Side-chain changes at the interface of a nanobody and a DUF4375 protein

Target, a DUF4375 domain-containing protein from Planctomycetales: MAFDPQTRLLAGSHRLAPLLNYAGFGYVPGCIEEGGYRVCGRFIAGDRVLELVYRWGLAEVNYSVGNLSMSHAEYMDRLGVADKSVFLSEQHDISCEGFDGLYADLRDYCSDFLAGDASEFAMLAQQRPYLRIIA

Starting nanobody (VHH): QVQLQESGGGLVQAGGSLRLSCVASGRTSNLKIMVWFRQAPGKERKFVAAILDGETGYAESVKGRFTISRDNAKNTVHLQMNSLKPEDTAVYYCHSRDSVTRVEYWGKGTQVTVSS

Predicted starting complex, target first:
């Protein structure tokens, strides 16, 4: 159909909602920027926020618990599952909007964030970025 | 390296038409989406139209007046602008994103001025 970022983000959020609503998250529409090209929305449960930024597909996926935050790529990397992530494997295909891959990763790897006490999330979010030094 | 170059801007009376072109050069094989933005003086850059694999989208303010099209053989995207209004006055920018590296590219812009 025609390109309309707000409509596409809403439709994608509906595809995520069965998993996220079951885990207690509610959806809240967010910002509209760049004249409607960049739009965002959030799934919220208390102090837990999953933020989705749509800019012709999911461009950013960010998690927070209180003041602690990670991108999806950071979360999957620090969990040691980046090479198994469906969402990350689809990032090179711009025709994939990312919602189905994100659903799979949420279901398979994010139980502590969705339903746990978030202690694993907090531990992972506090790891300092690793600097690669090439000798 | 990718370069995007816009052309076709100018001065036109309200109600008139212009056709913008954007030619992509360099490593263009992964430039799947092509987008037009515009920026009026003192305002933020705003989305106008996009095309990906023949699928098109438009900002609400231009629907029915503007048409985006693409000639893949010539690596060129066009913006046909009809029924122009003074509110359409802006610098129009061509934009794309490499589908593999995610690097974003912007042209230098072309001025469109619509007189009342």
């Amino acid at each position: 159909m025609a390109f309309d970022p707000q409509t596409r983000l809403l439709a994608g959020s509906h595809r995520l909602a069965p998993l996220l609503n079951y885990a207690g998250f509610g959806y809240v529409p967010g910002c509209i920027e760049e004249g409607g090209y960049r739009v965002c929305g959030r799934f919220i449960a208390g102090d837990r926020v999953l933020e989705l930024v749509y800019r012709w597909g999911l461009a950013e996926v960010n998690y927070s618990v209180g003041n602690l935050s990670m991108s999806h790529a950071e979360y999957m990397d620090r969990l040691g599952v980046a090479d198994k992530s469906v969402f990350l494997s689809e990032q090179h295909d711009i025709s994939c909007e990312g919602f189905d891959g994100l659903y799979a990763d949420l279901r398979d790897y994010c139980s502590d964030f969705l339903a746990g006490d978030a202690s694993e999330f907090a531990m992972l979010a506090q790891q300092r970025p690793y600097l690669r030094i090439i000798a | 390296q990718v370069q995007l170059q816009e052309s076709g801007g100018g001065l036109v009376q309200a109600g008139g038409s212009l056709r913008l072109s954007c030619v992509a050069s360099g490593r263009t094989s992964n430039l799947k989406i092509m987008v037009w933005f515009r920026q009026a003086p003192g305002k933020e850059r705003k989305f106008v139209a996009a095309i990906l694999d023949g699928e098109t989208g438009y900002a609400e303010s231009v629907k029915g007046r503007f048409t985006i099209s693409r000639d893949n053989a010539k690596n060129t995207v066009h913006l046909q602008m009809n029924s122009l209004k003074p509110e359409d006055t802006a610098v129009y920018y061509c934009h794309s994103r490499d589908s593999v590296t995610r690097v974003e590219y912007w042209g230098k812009g072309t001025q469109v001025t619509v007189s009342s």

Both chains are numbered sequentially, without an antibody numbering scheme. All structures and binding effects described here were computed, and experiments would be needed to confirm them.

The site spanned loops, strands and helices of the target. In the starting model, the nanobody's V35, F37 and F47 packed against target Y37, while its I33, A50 and L52 met target W56, and its K32, I33 and S99 met target I94. Salt bridges joined binder E55 to target R8 and binder E104 to target R55. Each mutant was made from, and compared with, the best design up to that point, called the parent sequence. All changes were in the binder.

1. G57→I, in CDR2, was predicted to impair binding. The glycine had only grazed target F3, and with isoleucine the complex could not be modelled with confidence. A branched side chain may not have fitted there, or the backbone may have needed the flexibility of glycine. The change was discarded.

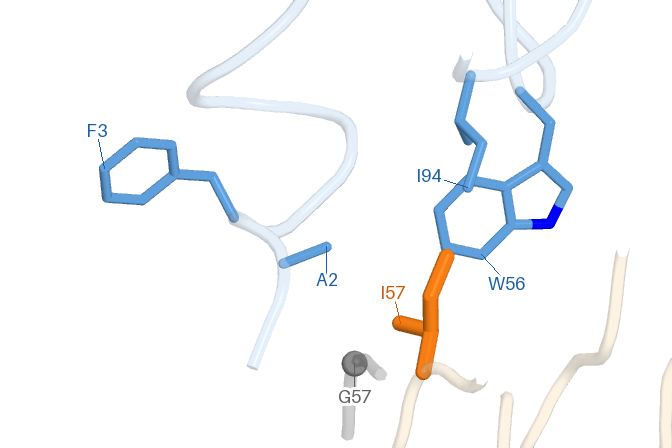
G57→I beside target A2, F3, W56 and I94, with the old side chain in gray, the new one in orange and target residues in blue. Here and below, any dashes link polar atoms that lie close in one sampled model; the discussion ignores those that don't recur across predictions.

2. V100→W, in CDR3, was computed to be favorable. Both valine and tryptophan made only marginal contact with target H92, and binder R102 stopped packing against target Q91. An indole ring offers more surface to a neighboring histidine, but the contacts did not explain the gain. This mutant became the parent sequence.

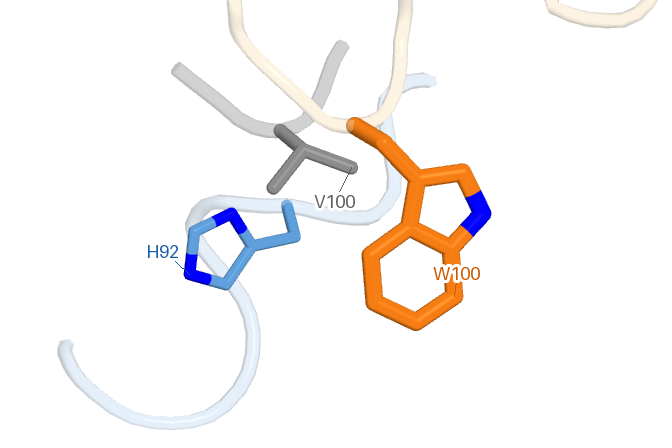
V100→W beside target H92.

3. The mutant combining E55→A in CDR2 with S99→G in CDR3 was far inferior by the score. Binder E55 had formed a salt bridge with target R8 and rested against target M1, whereas S99 had only brushed target H92 and I94. No reliable binding position was found for the mutant, and it was dropped. Removal of the charge pair was a plausible cause, although a CDR3 loosened by glycine could also have contributed.

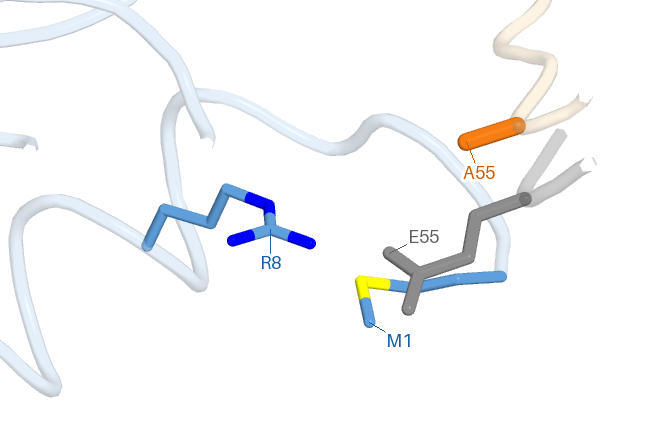
E55→A beside target M1 and R8.

4. E104→Q, in CDR3, was predicted to impair binding severely. The glutamate had paired with target R55, and without it the nanobody had no dependable placement. Glutamine is nearly the same size and can still form hydrogen bonds, so the result suggested that the negative charge itself mattered. E104 was retained.

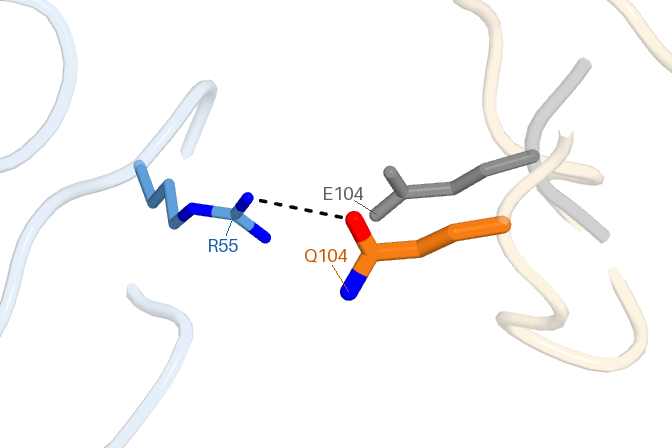
E104→Q beside target R55.

5. S99→L, in CDR3, was computed to be unfavorable. Serine had lain at the edge of contact with target H92 and I94. Leucine might in principle have packed against that isoleucine, but the modelled complex became uncertain, perhaps because the larger, nonpolar side chain disturbed the loop. The parent sequence was kept.

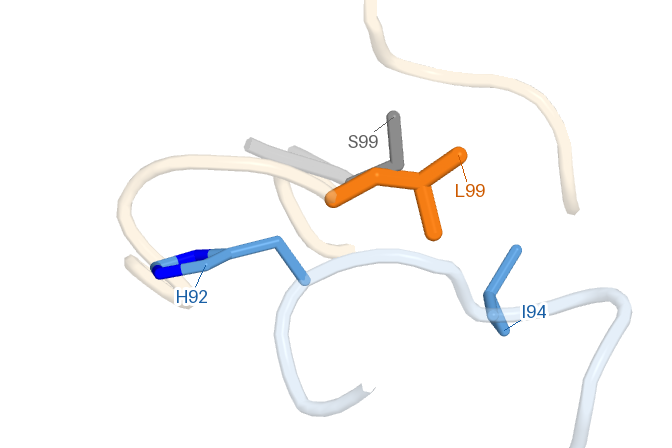
S99→L beside target H92 and I94, with the mutant laid onto the pose of the parent sequence.

6. R102→P, in CDR3, left the score about level. The arginine's hydrogen bond to the backbone of target Q91 gave way to packing of proline on target H92. In addition, binder R97 gained contact with target I94, and binder W100 with target D93. The new packing may have offset the lost bond, or that bond may have contributed little. The change was not adopted.

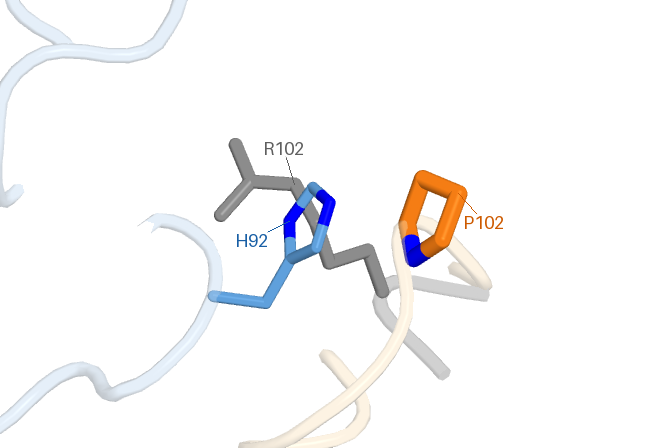
R102→P beside target H92, with the parent sequence laid onto the mutant's pose.

7. G57→L in CDR2 and R102→S in CDR3 were together computed to be strongly unfavorable. The glycine had lightly touched target F3 and the arginine had bonded to the backbone of target Q91, but the mutant could not be placed with confidence. Since proline had been tolerated at 102 and isoleucine had not at 57, the leucine was the likelier cause, though it was not tested alone. Neither change was kept.

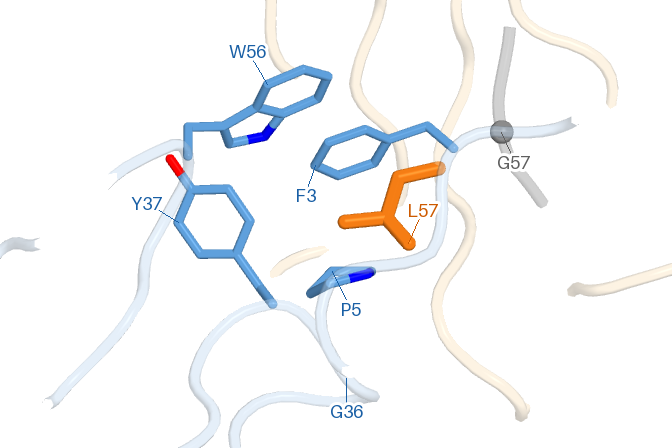
G57→L among target F3, P5, G36, Y37 and W56.

8. With A50→M in CDR2 and R102→V in CDR3, the mutant was far inferior by the score. In the parent sequence, A50 packed against target F3 and R102 bonded to the backbone of target Q91; the mutant gave no trustworthy complex. Methionine may have overfilled a space suited to a methyl group, but its effect could not be separated from that of the valine. Both were discarded.

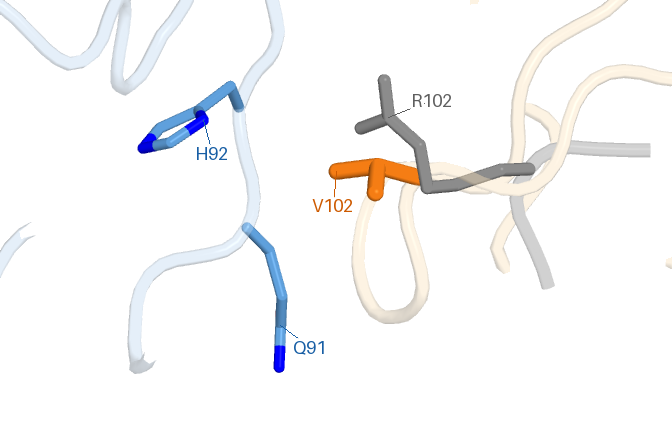
R102→V beside target Q91 and H92.

9. A50→G with Y58→R, both in CDR2, was predicted to improve binding. Position 50 went from packing on target F3 to merely grazing it, and R58 made no persistent target contact where tyrosine had brushed the same phenylalanine. Binder R97 regained a hydrogen bond to the backbone of target R55, seen earlier in the starting model. Less bulk near F3 may have let the nanobody settle more comfortably, but neither change could be credited alone. Both entered the parent sequence.

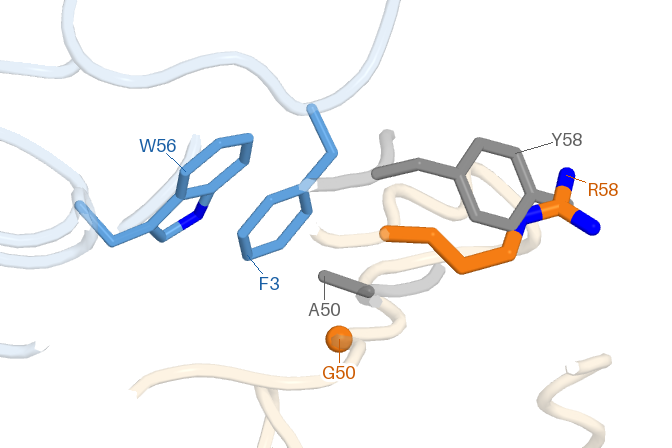
A50→G and Y58→R beside target F3 and W56.

10. I33→V in CDR1, combined with G57→A in CDR2, was predicted to impair binding greatly. I33 had packed against target W56 and I94, and G57 had just reached target F3. Although one change only removed a carbon and the other only added one, the placement of the nanobody became unreliable. Thinner packing at 33 was a possible cause, but the result also matched the earlier losses on replacing G57. The pair was rejected.

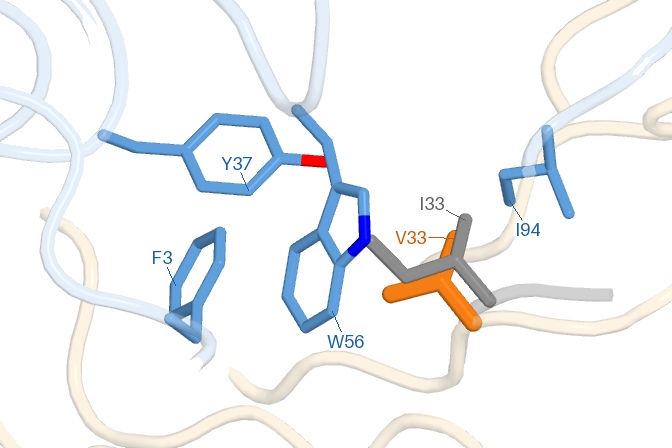
I33→V among target F3, Y37, W56 and I94.

11. E104→F, in CDR3, was computed to be highly unfavorable. Glutamate had supplied the salt bridge to target R55, and no convincing complex was obtained with phenylalanine. Aromatic rings can stack against arginine, yet neither this ring nor the earlier amide stood in for the carboxylate, which again pointed to a need for charge. The parent sequence was unchanged.

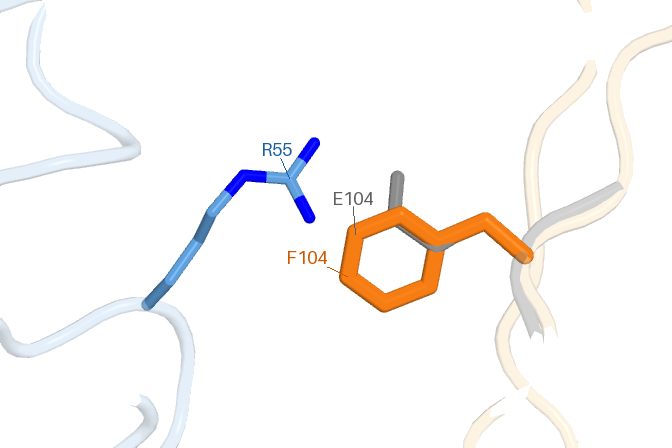
E104→F beside target R55, with the mutant laid onto the pose of the parent sequence.

12. The CDR2 mutant G50→L was far inferior by the score. Glycine had made slight contact with target F3, while leucine left the binding position unresolved. This single change agreed with the methionine result and suggested that position 50 had room for glycine or alanine but not for a large side chain. G50 was retained.

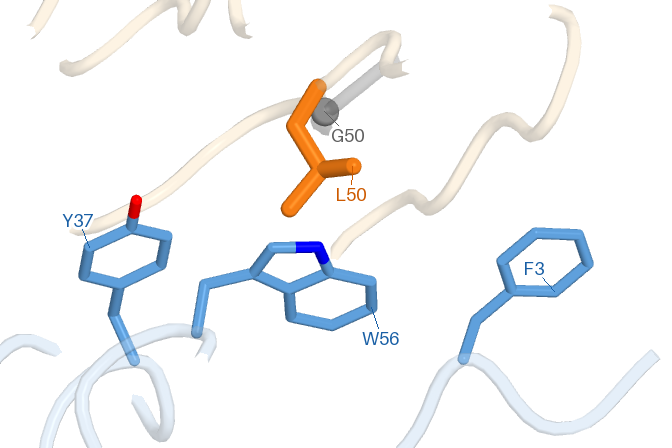
G50→L among target F3, Y37 and W56.

13. L52→K, in CDR2, was predicted to improve binding substantially. Leucine had packed against target W56 and I94; lysine kept both contacts and added hydrogen bonds to the backbone of each. Its hydrocarbon stem could apparently do the work of leucine while its amino group reached backbone carbonyls. Elsewhere, binder F37 gained packing on target E34 and binder E55 on target W56, while binder R97 lost its bond to the W56 backbone. This mutant became the parent sequence.

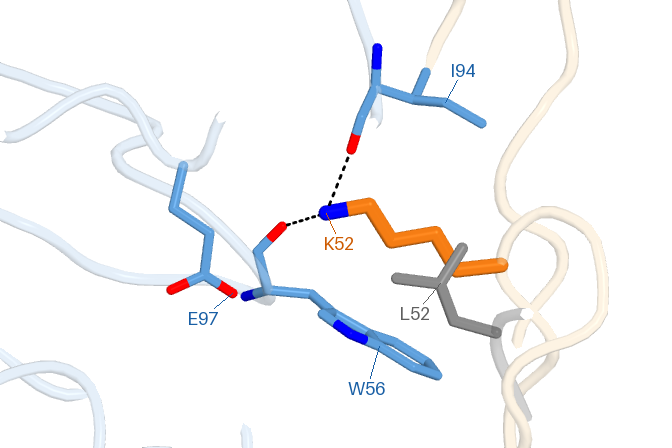
L52→K beside target W56, I94 and E97.

14. R97→F, in CDR3, was computed to be roughly neutral. By this stage, the arginine's only notable interaction was its proximity to the like charge of target R55. Phenylalanine removed that possible repulsion but formed no lasting target contact, so the position seemed to contribute little in this background. The change was not carried forward.

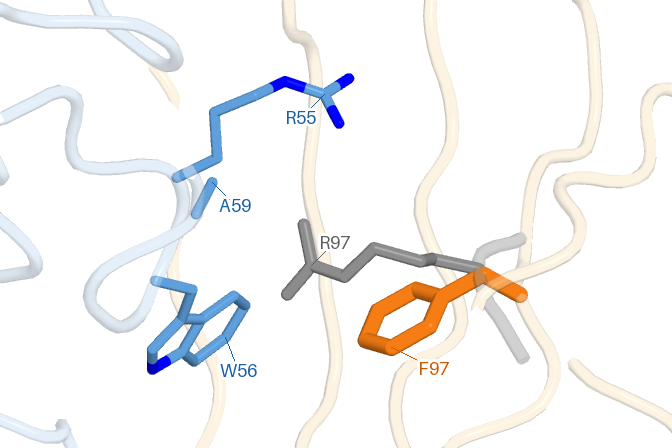
R97→F beside target R55, W56 and A59.

15. I33→V alone, in CDR1, was neither superior nor inferior by the score. Valine packed against target W56 as isoleucine had. This tolerance implicated G57→A in the loss seen with mutant 10, with the caveat that the parent sequence had since acquired K52. I33 was kept.

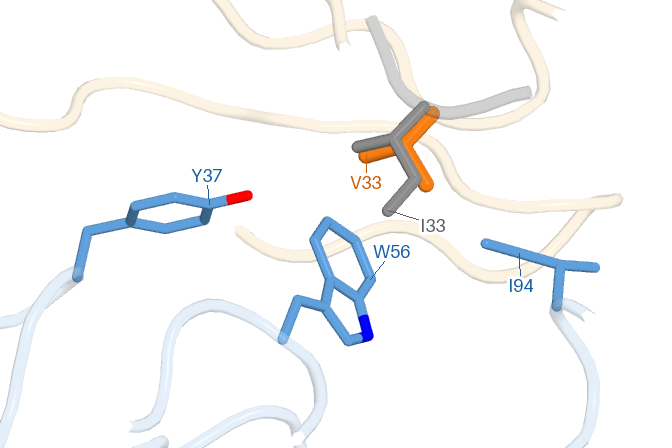
I33→V beside target Y37, W56 and I94.

The best design overall was mutant 13, which carried A50→G, L52→K, Y58→R and V100→W. It was far superior to the starting nanobody by the score, and its interface was predicted with confidence.

Final sequence: QVQLQESGGGLVQAGGSLRLSCVASGRTSNLKIMVWFRQAPGKERKFVAGIKDGETGRAESVKGRFTISRDNAKNTVHLQMNSLKPEDTAVYYCHSRDSWTRVEYWGKGTQVTVSS

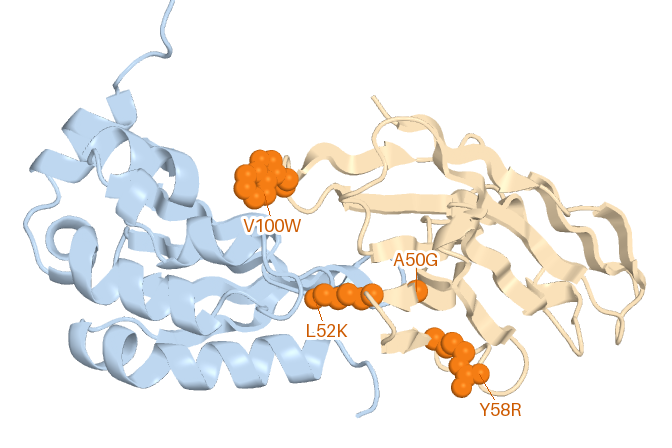
The final complex, with the target in pale blue, the binder in pale orange and the side chains that differ from the start as orange spheres.

The predictions favored a binder that combined nonpolar packing with well-placed charges. Binder V35, F37 and F47 covered target Y37, and F47 also formed a backbone hydrogen bond with target E34, although these positions were never varied. Target W56 and I94 were best served by lysine at 52, which offered both packing and backbone hydrogen bonds, with isoleucine or valine at 33 against W56. Target R55 called for an acidic partner at 104. The pairing of binder E55 with target R8 also appeared worth preserving, though it was only removed alongside another change.

Near target F3, the predictions favored minimal side chains: glycine at 57, and glycine or alanine at 50, with G50 and R58 beneficial as a pair. Tryptophan was preferred to valine at 100, beside target H92, while positions 97 and 102 each tolerated a very different residue without gain. The changes to avoid, by these computations, were loss of the charge at 104, leucine at 99, and added bulk at 50 or 57.